Side-chain edits in a nanobody designed against a DUF5679 domain-containing protein

The starting design is a nanobody (VHH) that meets its target, a DUF5679 domain-containing protein from the unclassified Parcubacteria group, through all three CDRs and part of the framework. All structures and binding effects are computed predictions, not experimental measurements.

Target: MPEIEALCMTCKHDDEAQGKKNMTNVRIEESDGRYSARGDCPDCGSNMFKFMSEGDAKEFAEEAEIEIESGDDE

Starting design: QVQLVESGGGLVQAGGSLRLSCAASGFTFSTANVAWYRQAPGKEREWVAAINSSGSHTRYADSVKGRFTISRDNAKNTVYLQMNSLKPEDTAVYYCNVFVFRSGYPPEEYWGQGTQVTVSA

The predicted pose of the binder on its target:
């Protein structure tokens, strides 16, 4: 199963190394040529975010069988 | 426009209690992660406590564990810091901090203007 590791801003306060978590409920977004992953911390449920290259984003989306979403702001 | 307004600070004797509030507006508060920081004169700003968006998960700096409690009321767009057993070492300006997550944008960090807490011996 493909994984995306990012820093959880809540958990990092215990230990910066322990704040790095593999996201759950991952969504891949594209806006103006910029790609990113959004998801939830598996331990505390806090929002997580990571910039991705186009190549990494498309590779993840293919492996996870998800579509890349438009990052329109409400 | 994002706004964070801290209140509840003041002068208190050691061993006393204060409850700080951080009122938020201009973003979807129920999805935000919130933290409290403090800065004493001549020192770097230091993290105090954090709470996730639902309020189900809290973290505390070792120096305040067992004395401070962070909580939130998403219906009122407010985060609280209950400070008990206050010590002179807790004297600082207390700031609330959020990361705002908007679709199509990286998370943006925001700070309140702070509220002064002074603990006399």
């Amino acid at each position: 199963m493909p994984e995306i590791e990012a820093l959880c801003m809540t958990c990092k306060h215990d230990d910066e190394a322990q704040g790095k978590k593999n996201m759950t409920n991952v969504r891949i977004e594209e806006s103006d040529g910029r790609y990113s992953a959004r998801g939830d911390c598996p331990d505390c449920g806090s929002n997580m975010f990571k910039f991705m290259s186009e190549g990494d984003a498309k590779e993840f989306a293919e492996e996870a069988e998800i579509e890349i979403e438009s990052g329109d702001d409400e | 426009q994002v706004q964070l307004v801290e209140s509840g600070g003041g002068l208190v004797q050691a061993g006393g209690s204060l409850r700080l509030s951080c009122a938020a507006s201009g973003f979807t508060f129920s999805t935000a992660n919130v933290a409290w920081y403090r800065q004493a004169p001549g020192k770097e700003r230091e993290w105090v406590a954090a709470i996730n968006s639902s309020g189900s998960h809290t973290r505390y700096a070792d120096s305040v564990k067992g004395r401070f409690t962070i909580s939130r009321d998403n219906a009122k767009n407010t985060v609280y810091l209950q400070m008990n057993s206050l010590k002179p070492e807790d004297t600082a300006v207390y700031y609330c901090n959020v990361f705002v997550f908007r679709s199509g944008y990286p998370p943006e960090e925001y700070w309140g203007q702070g509220t002064q807490v002074t603990v006399s011996a």

Numbering is sequential along each chain, not by an antibody scheme. In the binder, CDR1 touches target Ser46 and Asn47, CDR2 touches target Cys44, and Trp47 and Arg59 meet the target helix spanning Thr10 to Asp14. CDR3 packs against target Met9, Phe49 and Phe51, and its backbone hydrogen-bonds to target Glu29, Arg34 and Arg38. Each trial modifies the parent, the best design so far.

Trial 1. With S103R, predicted binding holds roughly steady. In CDR3, Ser103 hydrogen-bonds to target Glu29, whereas arginine forms salt bridges with target Glu29 and Glu69. Binder Gly104 loses its backbone bond to target Arg34, which may offset the charge pairing. The parent is kept.

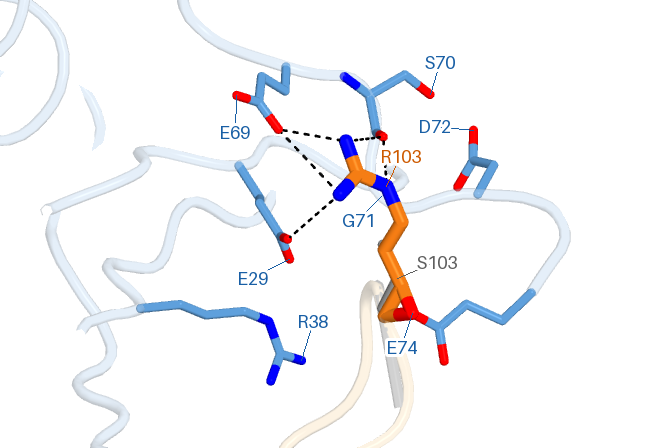
S103R near target Glu29 and Glu69, with the old side chain gray, the new one orange and target residues blue. Here and below, any dashes link polar atoms that lie close in one sampled model; the text follows the consensus of the predictions, so the two can differ.

Trial 2. Through F101L+Y105F+P106L, predicted affinity falls. In the parent's CDR3, Phe101 and Pro106 pack on target Phe49, and the Tyr105 backbone bonds to target Arg38. The variant cannot be placed reliably. Removing an aromatic ring and a rigid proline may unsettle the loop, but the edits cannot be judged separately, and none is kept.

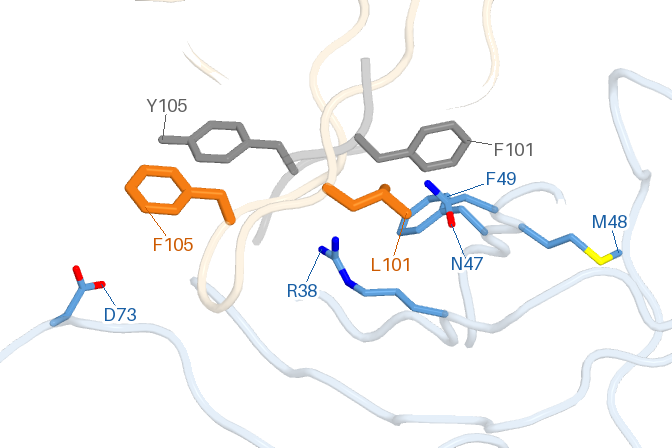
F101L+Y105F near target Arg38, Asn47 and Phe49.

Trial 3. After R59F+G104R, the modelled complex is about as strong as before. In CDR2, Phe59 preserves the packing on the target helix but cannot form a salt bridge with target Asp14. Arg104 rests against target Gly71, giving up glycine's backbone bonds to target Glu29 and Arg34. CDR1 contacts also shift, and the parent stays.

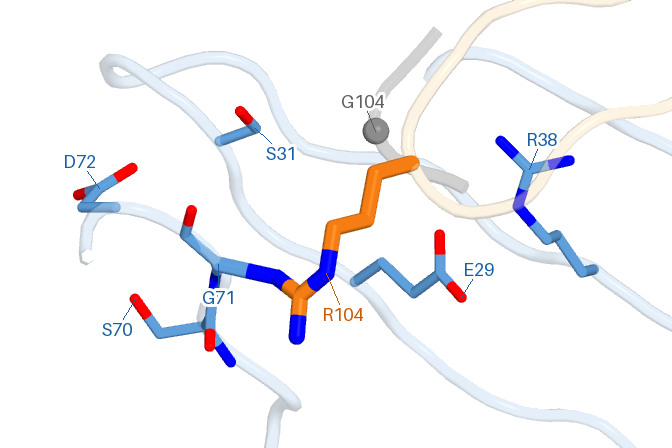
G104R near target Glu29, Arg38 and Gly71.

Trial 4. Modelling indicates that N33I+R102E+S103R strengthens the interface. In CDR1, Ile33 trades asparagine's hydrogen bond to target Ser46 for broader packing on target Met9, Thr10 and Ser46. Glu102 only grazes target Arg38, and Arg103 makes little contact. Since S103R alone is neutral, the new nonpolar packing is a plausible cause, though it is not isolated. This variant becomes the parent.

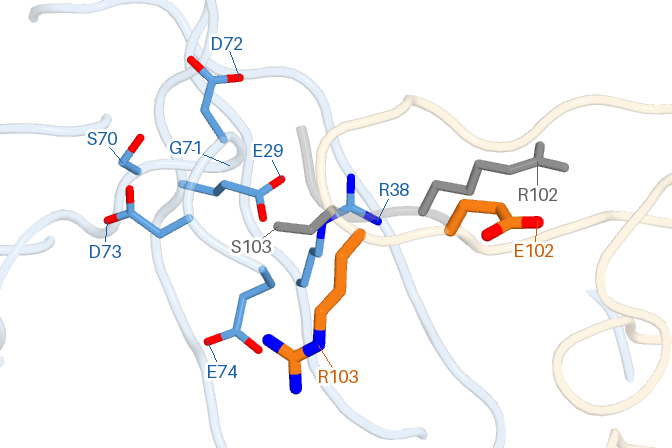
R102E+S103R near target Glu29, Arg38 and Gly71.

Trial 5. If I33K+R103H is applied, the parent is predicted to be much the better binder. Lysine puts a charge where Ile33 packs on target Met9, while histidine replaces an arginine that is only lightly engaged. This makes position 33 the likelier culprit, but no dependable binding geometry emerges to confirm it. Both edits are dropped.

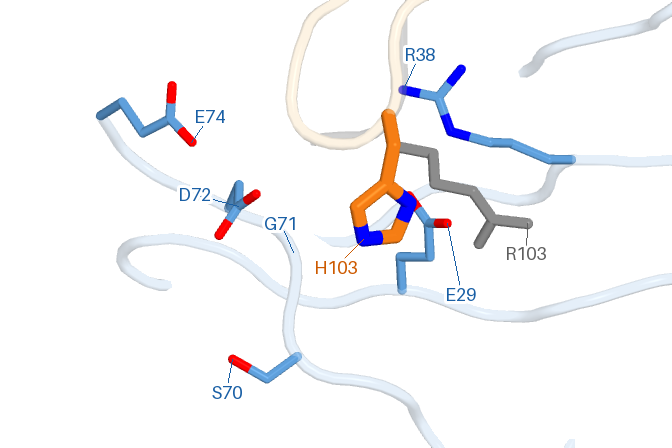
R103H near target Glu29, Ser70 and Gly71.

Trial 6. Predicted binding by the F101W+G104T variant trails the parent's by a wide margin. Phe101 lies against target Asn47 and Met48, and Gly104 skims target Glu29 and Arg38. Tryptophan may be too bulky, or branched threonine may restrict the loop; the variant's placement is too uncertain to tell. The parent stands.

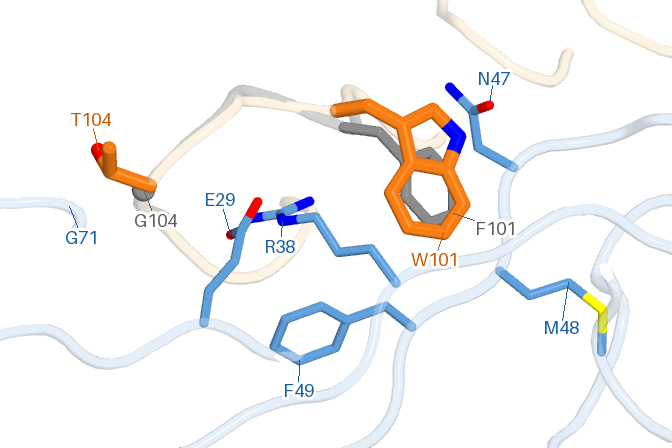
F101W+G104T near target Glu29, Arg38, Asn47 and Met48.

Trial 7. With H57G+R59F+P107F, predicted binding weakens sharply. The edits remove the His57 side chain from target Cys44, the charge paired with target Asp14, and the proline against target Phe49. No reliable complex results. R59F is tolerated in trial 3, which points toward the other edits or the combination. None is retained.

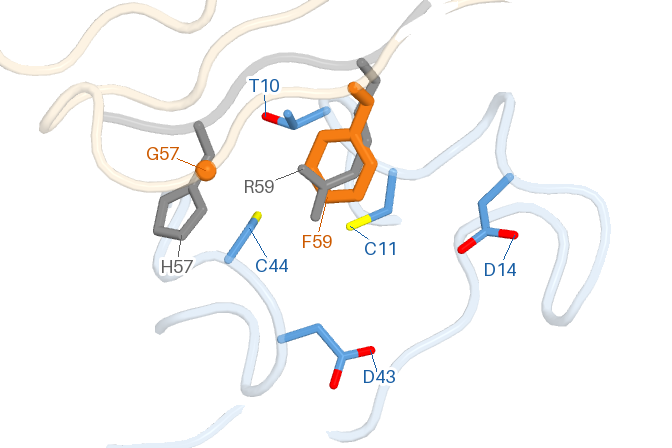
H57G+R59F near target Asp14 and Cys44.

Trial 8. Through S53N, predicted affinity rises greatly. Ser53 in CDR2 has no persistent contact, whereas the longer asparagine packs on target Asn47 and hydrogen-bonds to its backbone. Binder Thr31 also regains a backbone bond to that residue, and binder Trp47 and Ala50 engage target His13. The amide appears to seat the wider interface, and this variant becomes the parent.

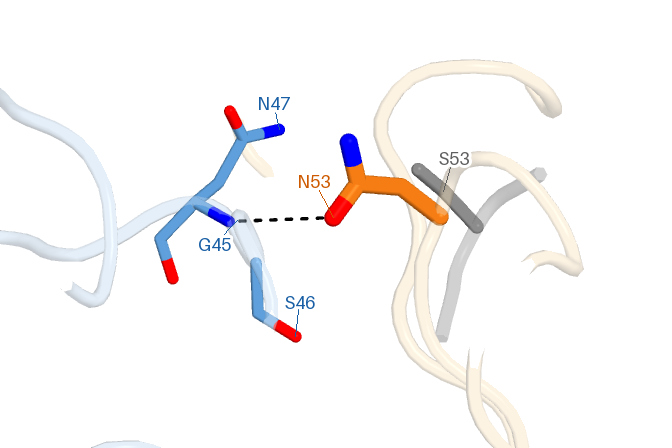
S53N beside target Gly45, Ser46 and Asn47.

Trial 9. Owing to N53Q+P106L, the modelled complex weakens greatly. Glutamine adds hydrogen bonds to target Gly45 and Asn47, but Leu106 keeps only target Phe51 of the aromatic pair that proline touches. Binder contacts with target His13 and the Glu102 bond to target Arg38 disappear. Local gains seem to be outweighed by losses elsewhere, and both edits are discarded.

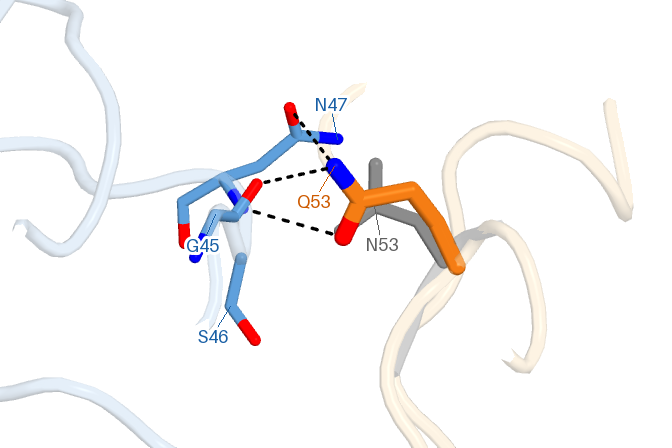
N53Q beside target Gly45, Ser46 and Asn47.

Trial 10. Modelling indicates that N53H greatly weakens the interface. Histidine loses the bond to target Asn47 and merely brushes target Gly45 and Ser46. Binder contacts with target His13 and the His57 bond to target Cys44 also vanish. The ring apparently cannot reproduce the amide's geometry, so Asn53 stays.

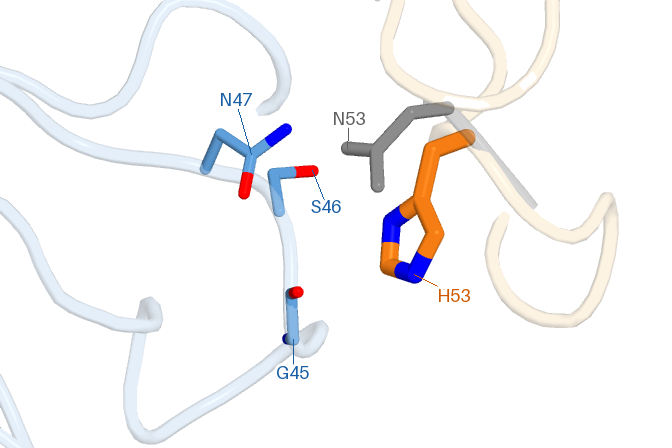
N53H beside target Gly45, Ser46 and Asn47.

Trial 11. If H57N+P107M is applied, the parent is predicted to be far outperformed. Asn57, like histidine, packs on target Cys44 and bonds to its backbone. Met107 keeps proline's contact with target Phe49 and also reaches target Met9, although binder Ile33 leaves target Thr10. A flexible nonpolar chain plausibly suits this patch, but neither edit is tested alone. Both enter the new parent.

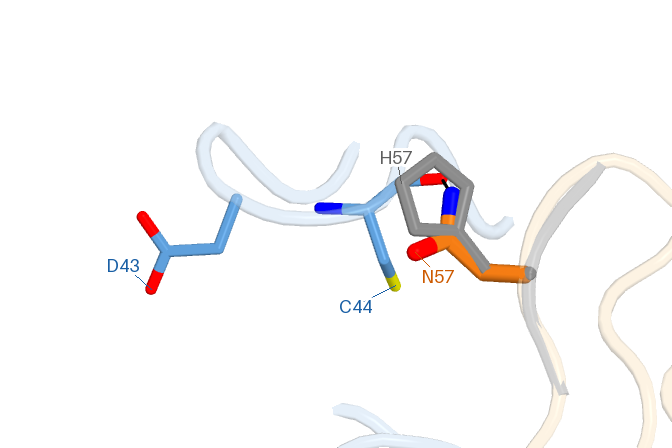
H57N beside target Asp43 and Cys44.

Trial 12. Predicted binding by the N53T+G104T variant falls far short of the parent's. In the parent, Asn53 bonds to target Asn47 and the Gly104 backbone to target Glu29. Threonine may be too short at the first site or too constraining at the second, but the variant finds no well-defined position. The parent is kept.

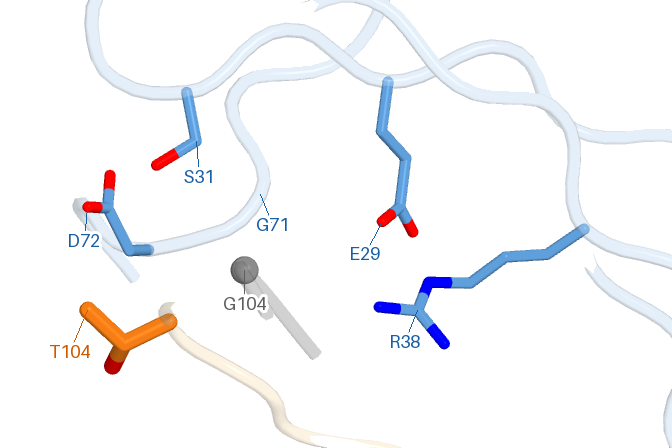
G104T near target Glu29, Ser31 and Arg38.

Trial 13. With N57R+R103S, predicted binding weakens. Arg57 still packs on target Cys44 but loses the hydrogen bond to its backbone. Ser103 bonds to target Glu29, replacing arginine's bond to the backbone of target Ser70. Because serine and arginine perform alike in trial 1, position 57 is the likelier cause. Neither edit is kept.

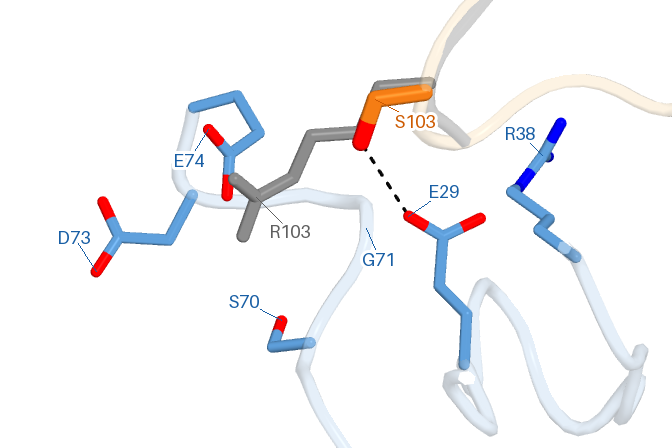
R103S near target Glu29, Ser70 and Gly71.

Trial 14. After S56R, predicted affinity is essentially unchanged. Ser56 in CDR2 scarcely reaches target Cys44, and arginine finds no lasting partner, suggesting a position outside the working interface. The parent stays.

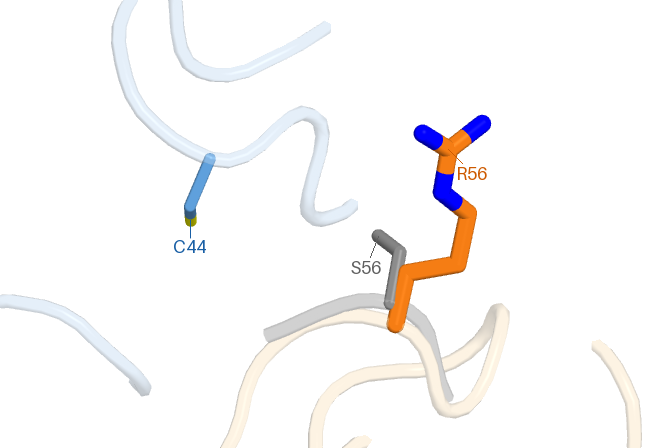
S56R near target Cys44.

Trial 15. Owing to R103S+P106G, the modelled complex becomes much weaker. Ser103 bonds to target Glu29 and Gly71 instead of Ser70, while Gly106 loses proline's packing on target Phe49 and Phe51. Binder Gly104 and Tyr105 also lose their backbone bonds to target Glu29 and Arg38, suggesting that proline holds the loop in shape. Both edits are dropped.

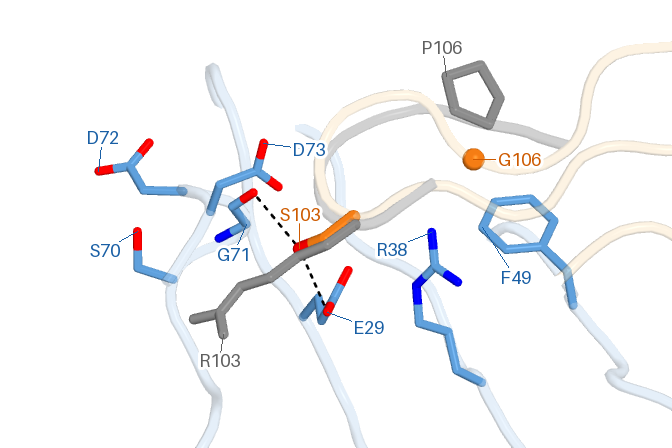
R103S+P106G near target Glu29, Arg38 and Phe49.

Trial 16. Modelling indicates that F101L greatly weakens the interface. Leucine touches target Asn47, Met48 and Phe49 just as phenylalanine does, and the hydrogen bond to target His13 passes from binder Trp47 to Tyr37. These contacts do not explain so large a loss, though the flat ring may fit more closely. Phe101 is retained.

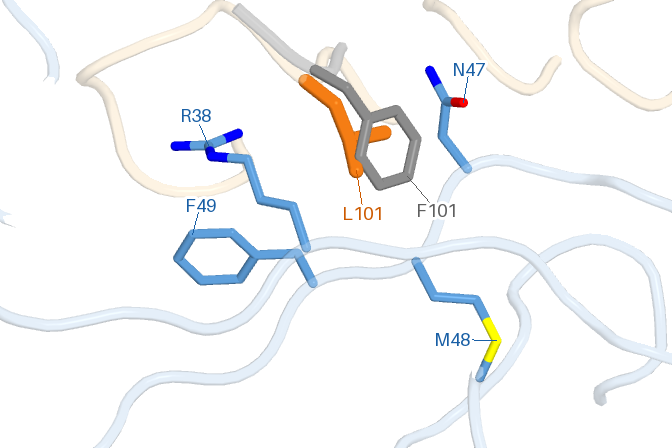
F101L near target Asn47, Met48 and Phe49.

The best design overall comes from trial 11 and carries N33I+S53N+H57N+R102E+S103R+P107M. Its interface is modelled with confidence, and it is predicted to bind far better than the starting design.

Final design: QVQLVESGGGLVQAGGSLRLSCAASGFTFSTAIVAWYRQAPGKEREWVAAINNSGSNTRYADSVKGRFTISRDNAKNTVYLQMNSLKPEDTAVYYCNVFVFERGYPMEEYWGQGTQVTVSA

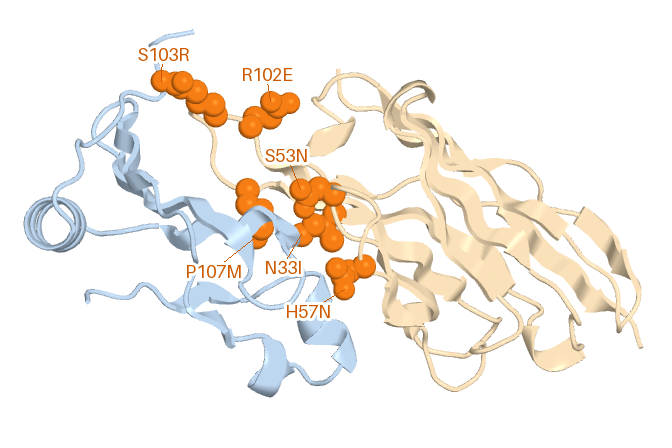
The final complex, with the target pale blue, the binder pale orange and side chains differing from the start as orange spheres.

Against this target, the predictions favor compact amides facing the backbone of target Cys44 and Asn47. Binder Asn53 has the clearest support, and Asn57 is favored as part of a pair. They also favor nonpolar cover over target Met9, Phe49 and Phe51, supplied by binder Ile33, Phe99, Phe101, Pro106 and Met107. The best design keeps binder Trp47 on target His13, Arg59 on target Asp14, and CDR3 backbone bonds to target Glu29 and Arg38. Added positive charge at binder position 56 or 103 brings no predicted benefit alone. The edits most clearly to avoid are N53H and F101L. Replacing binder Pro106, or introducing Lys33, Arg57 or Thr104, is also disfavored, although only on evidence from combined edits.